Mutational analysis of a minibinder against a bacterial GntR family transcriptional regulator

The target was a bacterial GntR family transcriptional regulator, possibly a single domain of it.

Target sequence: MSWEIKGDRPVYAQLVEIIGQKIIKNEFPPDSKLPSVRDLAAMAEVNPNTMQKALVELETEGLISSVRTTGKYVTNDVDLIENYKRKLAVKELGAFVRKMKDLGFQVEEIKQLVDKEINDGNSFRN

Starting minibinder sequence: SEAERINAALFARFQRLMGQVLKLKAEGKDDTAEFDRLLNQGLDIYMDLEDRGDFEAAEGAKQYYTILYQ

Structure prediction before any mutation:
Amino acid sequence: MSWEIKGDRPVYAQLVEIIGQKIIKNEFPPDSKLPSVRDLAAMAEVNPNTMQKALVELETEGLISSVRTTGKYVTNDVDLIENYKRKLAVKELGAFVRKMKDLGFQVEEIKQLVDKEINDGNSFRN
Amino acid sequence: SEAERINAALFARFQRLMGQVLKLKAEGKDDTAEFDRLLNQGLDIYMDLEDRGDFEAAEGAKQYYTILYQ
């Protein structure tokens, strides 16, 4: 699975989000051993220093931890993972709502657009 | 043991390198080639400690990155 890095934000911050999403999606399962910094940097095609910064941030957030004799692991705290998922969702929604308001949409218009997008995506009969 | 002695020497060298890195950052020189070079050398040692399975030393090394990124 490719790592999509965009030019509009710091690379390390994007790596934090990408790895966090992989944890949420169970691509890095709870309590599983992470690849090394060197391997992760190679997979993402980024500078190892940038990857290290992302991993330190993820550990600060509690999504990963170091185990002295065996390496780095995804947390086994599934409630923490769920809370991180909710935080990410709120962040995405906040950015979306702010952008819609900047374009001049009113709150009720935004709600209607979201409802329509959700229903179109779930349409069974077109 | 020989492995433990090598790992201790690697960690000591890492500490010296990261000491210089943190000094350069404190001086506002964290956008220089010297900073990048020392940071790269330090990370190479950190990755070597990981590869050698000395995760206790690697855990100690990680604390320097926590300070660096504050």

All structures and binding effects described here were computed, and none should be taken as an experimental observation.

The mutation p.Tyr46His, in the binder's second helix, gave a large predicted loss relative to the starting sequence. Tyr46 had rested against target Gln52 and hydrogen-bonded to target Lys72, whereas the variant could not be placed reliably on the target. The smaller histidine ring probably could not reproduce the reach of the tyrosine and its hydroxyl.

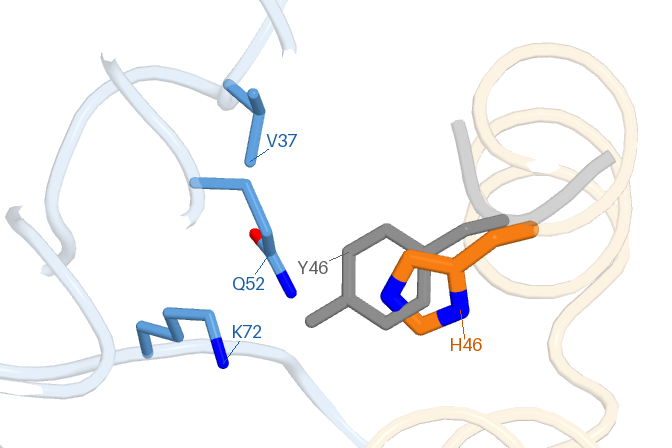
Close-up of p.Tyr46His with target Val37, Gln52 and Lys72, showing the old side chain in gray, the new one in orange and target residues in blue. Dashes in these pictures mark polar contacts in a single prediction; only those that persist from model to model count as bonds in the text.

Predicted affinity was lower with p.Met47Asp, in the same helix. Met47 had lain against target Val37, Arg38 and Pro48, and aspartate exchanged this packing for a salt bridge to Arg38. Binder Asp44 also paired with that arginine, but binder Asp48 and Asp51 lost their bridges to it, and Tyr46 lost its bond to target Lys72. The added charge apparently reshuffled existing ion pairs at the cost of nonpolar contact.

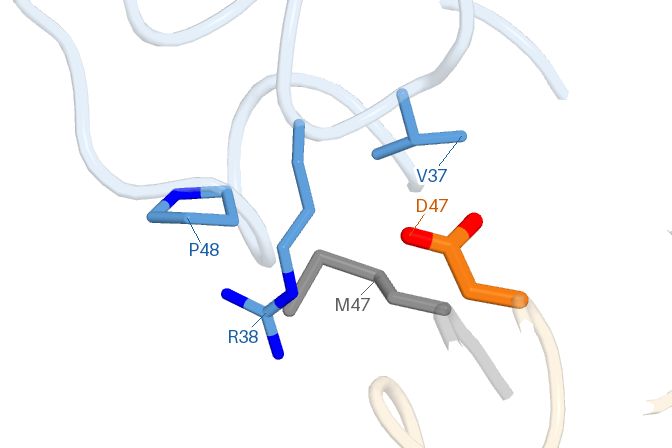
Close-up of p.Met47Asp with target Val37, Arg38 and Pro48.

In the third helix, p.Phe55Tyr was predicted to be neutral. Phe55 had covered target Arg68, Thr69, Thr70 and Gly71, and tyrosine kept this packing except at Arg68. Either ring seemed adequate, with no evident benefit from the hydroxyl. The starting sequence remained the parent sequence.

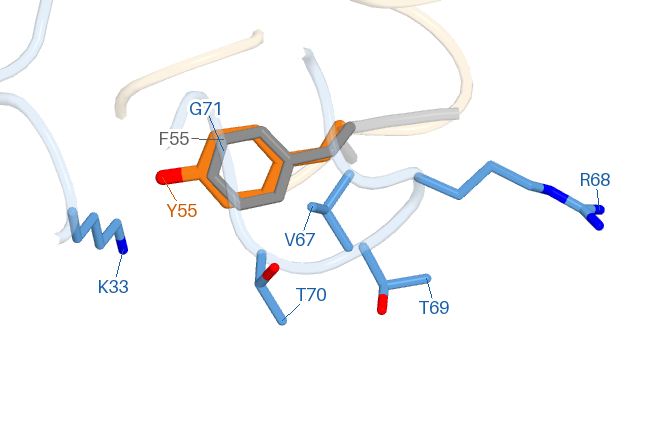
Close-up of p.Phe55Tyr with target Lys33 and Val67 through Gly71.

The p.Leu43His variant came out far behind in the prediction. Leu43, in the second helix, had nestled against target Pro48, Asn49 and Gln52, and with histidine no dependable binding arrangement emerged. A flat, polar ring was presumably a poor substitute for an aliphatic side chain against the proline and its neighbors.

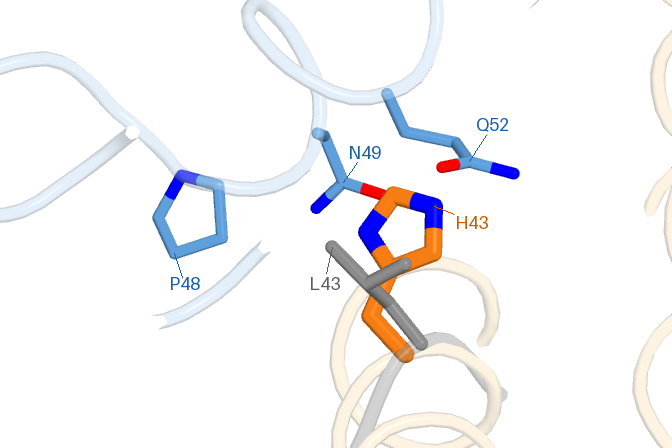
Close-up of p.Leu43His with target Pro48, Asn49 and Gln52, with the variant superimposed on the pose of the parent sequence.

A predicted gain followed p.Thr66Ile, in the third helix. Both threonine and isoleucine only grazed target Val56, so direct contacts did not explain the result. Nearby, binder Tyr69 gained packing against target Gln52 and a hydrogen bond to the backbone of target Lys53, which suggested that the effect might be indirect. This variant became the parent sequence.

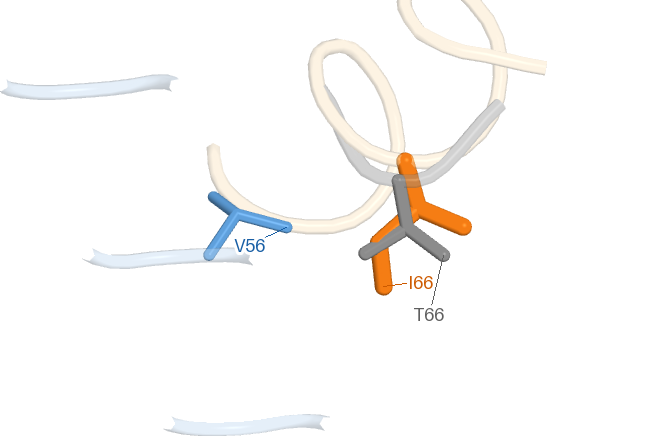
Close-up of p.Thr66Ile with target Val56.

The mutation p.Tyr46Glu was predicted to be strongly deleterious. In place of the tyrosine's contacts with target Gln52 and Lys72, the variant yielded no credible complex. Glutamate could in principle pair with the lysine, but complementary charge apparently could not replace the aromatic side chain.

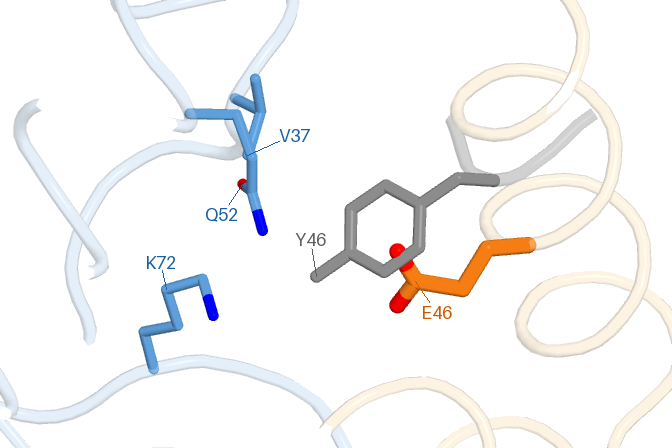
Close-up of p.Tyr46Glu with target Val37, Gln52 and Lys72.

Predicted affinity was essentially unchanged by p.Leu39Val, in the second helix. Leucine had packed against target Asn49, which the shorter valine scarcely reached. That packing therefore seemed to contribute little, and the mutation was not retained.

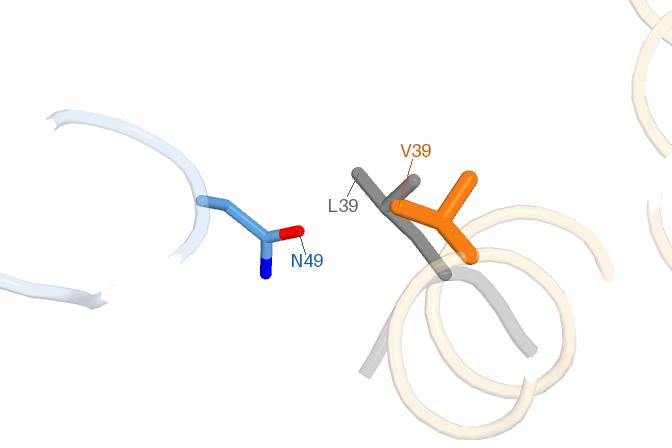
Close-up of p.Leu39Val with target Asn49.

The p.Glu59Tyr variant outperformed the parent sequence in silico. Binder Glu59, in the third helix, had sat close to the like-charged target residue that is also numbered Glu59. Tyrosine removed this pairing and lay against target Ser66 and Arg68. Binder Tyr46 also gained contact with target Val37, and binder Lys62 with target Ser66, although Tyr69 lost its recently acquired contacts. Relief of repulsion and new packing could both have contributed. The mutation was carried forward alongside Ile66.

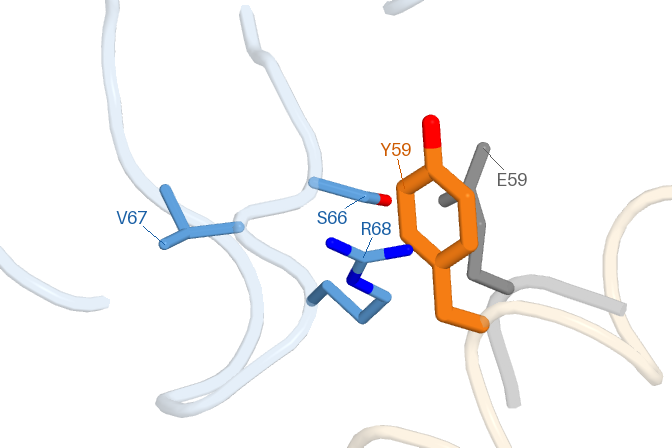
Close-up of p.Glu59Tyr with target Ser66, Val67 and Arg68.

With p.Tyr69Asp, near the end of the third helix, predicted affinity was much lower. Tyr69 had leaned on target Lys53 and Val56, and the variant had no well-defined position on the target. A short, charged side chain was probably unable to cover the valine and the aliphatic stem of the lysine.

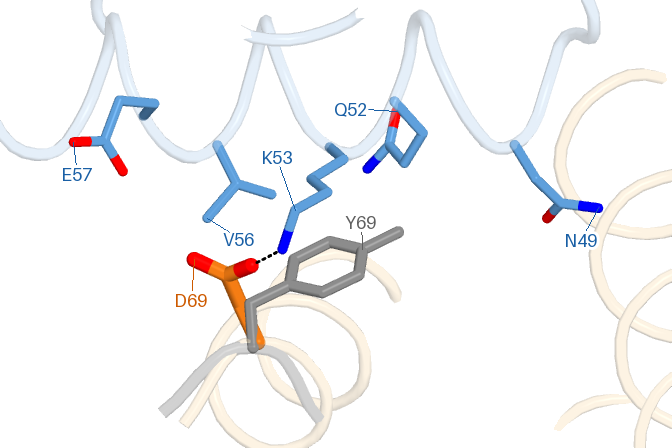
Close-up of p.Tyr69Asp with target Asn49, Gln52, Lys53, Val56 and Glu57.

The mutation p.Lys62Asn, also in the third helix, was predicted to be beneficial. Lys62 had packed against target Glu59 and Ser66, forming a salt bridge with the former and a hydrogen bond with the latter. Asparagine instead hydrogen-bonded to target Gln52, Glu59, Ser66 and Lys72. Binder Tyr59 gained contact with target Val67, while binder Glu50 lost its salt bridge to target Lys72. A compact amide, able both to donate and to accept hydrogen bonds, appeared to suit this mixed polar site better than a long cation. The variant became the parent sequence.

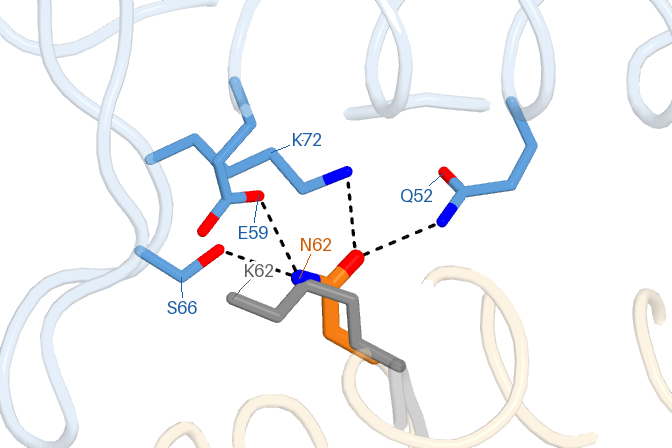
Close-up of p.Lys62Asn with target Gln52, Glu59, Ser66 and Lys72.

A large predicted loss accompanied p.Tyr65Lys, one helical turn further along. Tyr65 had rested on target Gln52, whereas lysine lay against target Val56 and Glu59 and the binder shifted on the target. Binder Tyr64 met target Gln52, Leu68 met target Lys53, and Tyr69 hydrogen-bonded to target Glu57. However, binder Tyr46 lost its packing on target Val37 and Gln52, and Met47 came away from Val37. The ring at position 65 thus seemed to help hold both helices in register.

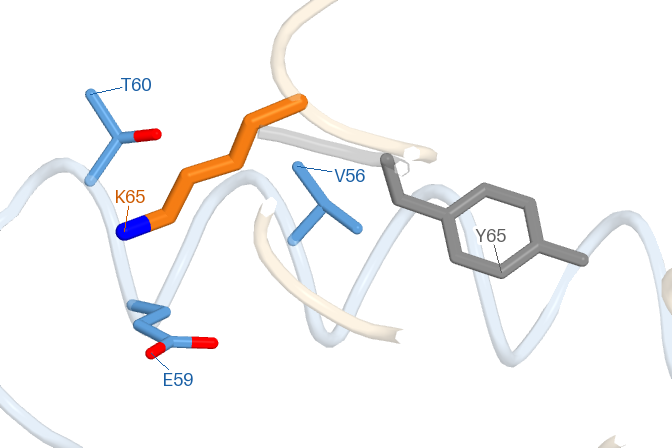
Close-up of p.Tyr65Lys with target Val56, Glu59 and Thr60, with the previous binder superimposed on the new pose.

The p.Asn40Ser variant, altered in the second helix, came out about level in the prediction. Serine preserved the hydrogen bond that asparagine had made to target Asn49, although binder Tyr46 no longer packed on target Gln52. Either small polar residue appeared sufficient, and Asn40 was kept.

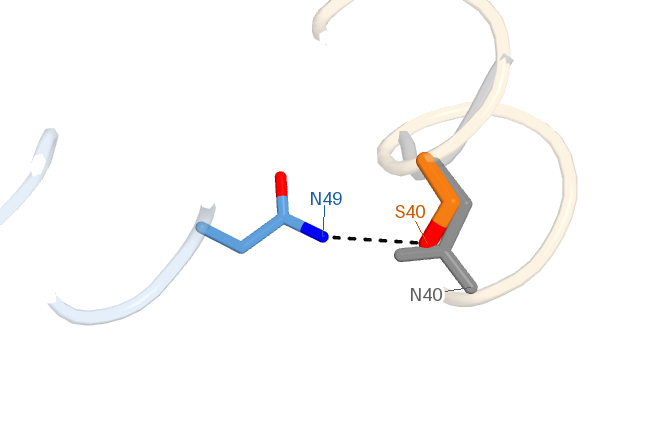
Close-up of p.Asn40Ser with target Asn49.

Earlier in that helix, p.Asp36Asn produced neither a predicted gain nor a predicted loss. Neither side chain made persistent contact with the target, consistent with a position whose charge mattered little. The parent sequence was unchanged.

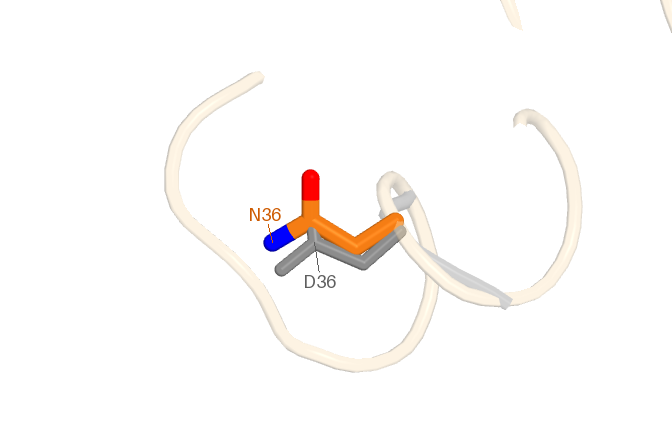
Close-up of p.Asp36Asn, with no target residue near enough to be drawn.

The p.Tyr46Arg variant underperformed the parent sequence in silico. Arginine gave up the tyrosine's packing on target Val37 and Gln52 and replaced the hydrogen bond to target Lys72 with a close approach of like charges. Binder Tyr59 also lost contact with target Val67. Repulsion may have contributed, but histidine and glutamate had caused larger predicted losses in earlier backgrounds, so removal of the tyrosine's ring and hydroxyl was the likelier common cause.

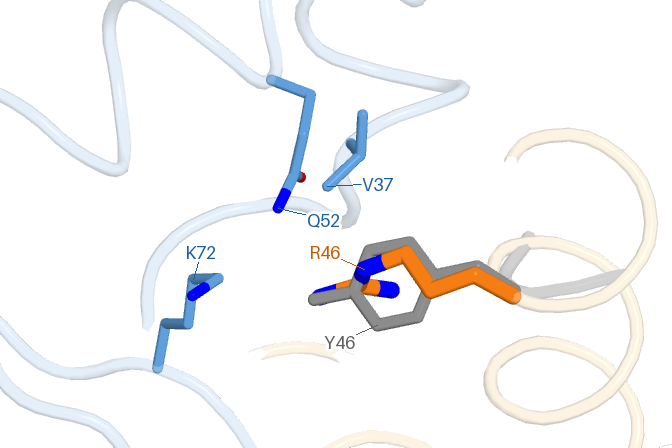
Close-up of p.Tyr46Arg with target Val37, Gln52 and Lys72.

Predicted affinity was far lower for p.Leu43Asn. The leucine's packing against target Pro48, Asn49 and Gln52 gave way to a complex that could not be modelled with confidence. Asparagine is similar to leucine in shape but polar, so this result and that for histidine together suggested a need for hydrophobic character.

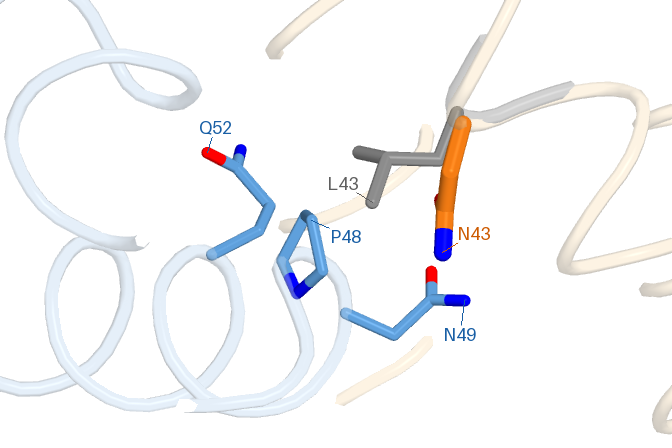
Close-up of p.Leu43Asn with target Pro48, Asn49 and Gln52, with the variant superimposed on the pose of the parent sequence.

The mutation p.Tyr59Trp was predicted to be neutral. Tryptophan lay along target Ser66, Val67 and Arg68, as tyrosine had. This strand appeared to accept either aromatic residue without rewarding the larger one, and Tyr59 was kept.

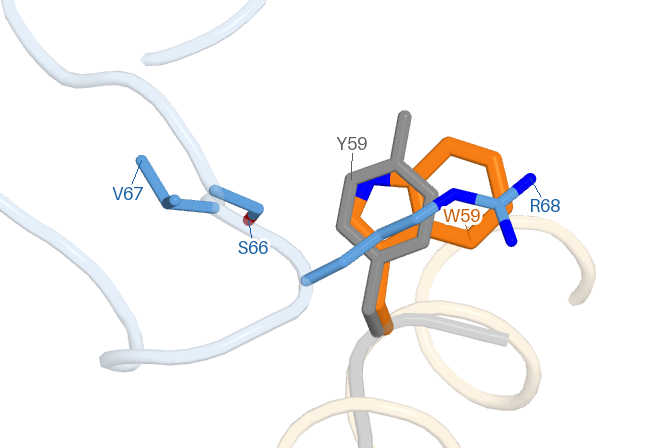
Close-up of p.Tyr59Trp with target Ser66, Val67 and Arg68.

The best design overall combined p.Thr66Ile, p.Glu59Tyr and p.Lys62Asn, all in the third helix. It came out far ahead of the starting sequence in the prediction, with a confidently modelled interface.

Final minibinder sequence: SEAERINAALFARFQRLMGQVLKLKAEGKDDTAEFDRLLNQGLDIYMDLEDRGDFEAAYGANQYYIILYQ

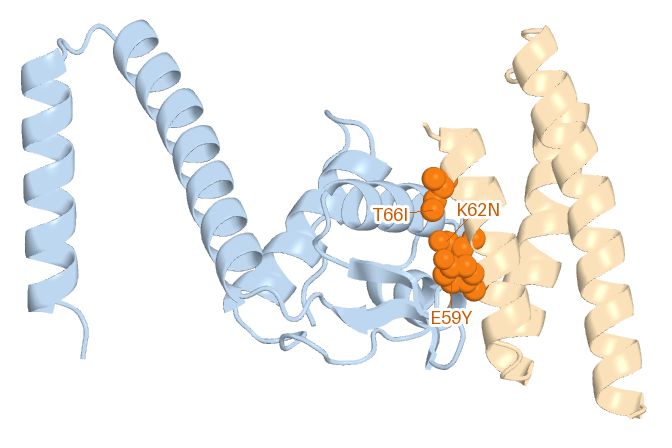
The whole final complex, with the target in pale blue, the binder in pale orange and side chains that differ from the starting sequence as orange spheres.

Taken together, the predictions favored an interface built on hydrophobic and aromatic side chains from the binder's second and third helices. The most sensitive positions were Leu43 against target Pro48, Asn49 and Gln52; Tyr46 against target Val37, Gln52 and Lys72; Tyr65 against target Gln52; and Tyr69 against target Lys53 and Val56. Methionine was preferred to aspartate at position 47, beside target Val37 and Pro48, where neighboring Arg38 was already paired with binder Asp48 and Asp51.

The predictions further favored tyrosine or tryptophan at binder position 59 along target Ser66 to Arg68, asparagine at 62 among target Gln52, Glu59, Ser66 and Lys72, and isoleucine over threonine at 66, for reasons that remained unclear. Position 55 accepted phenylalanine or tyrosine over the target's Thr69 to Gly71, and positions 36, 39 and 40 tolerated conservative changes. The features to avoid, according to the predictions, were like charges next to target Glu59 or Lys72 and, above all, the exchange of the central packing residues for polar or charged ones, even where a salt bridge seemed available.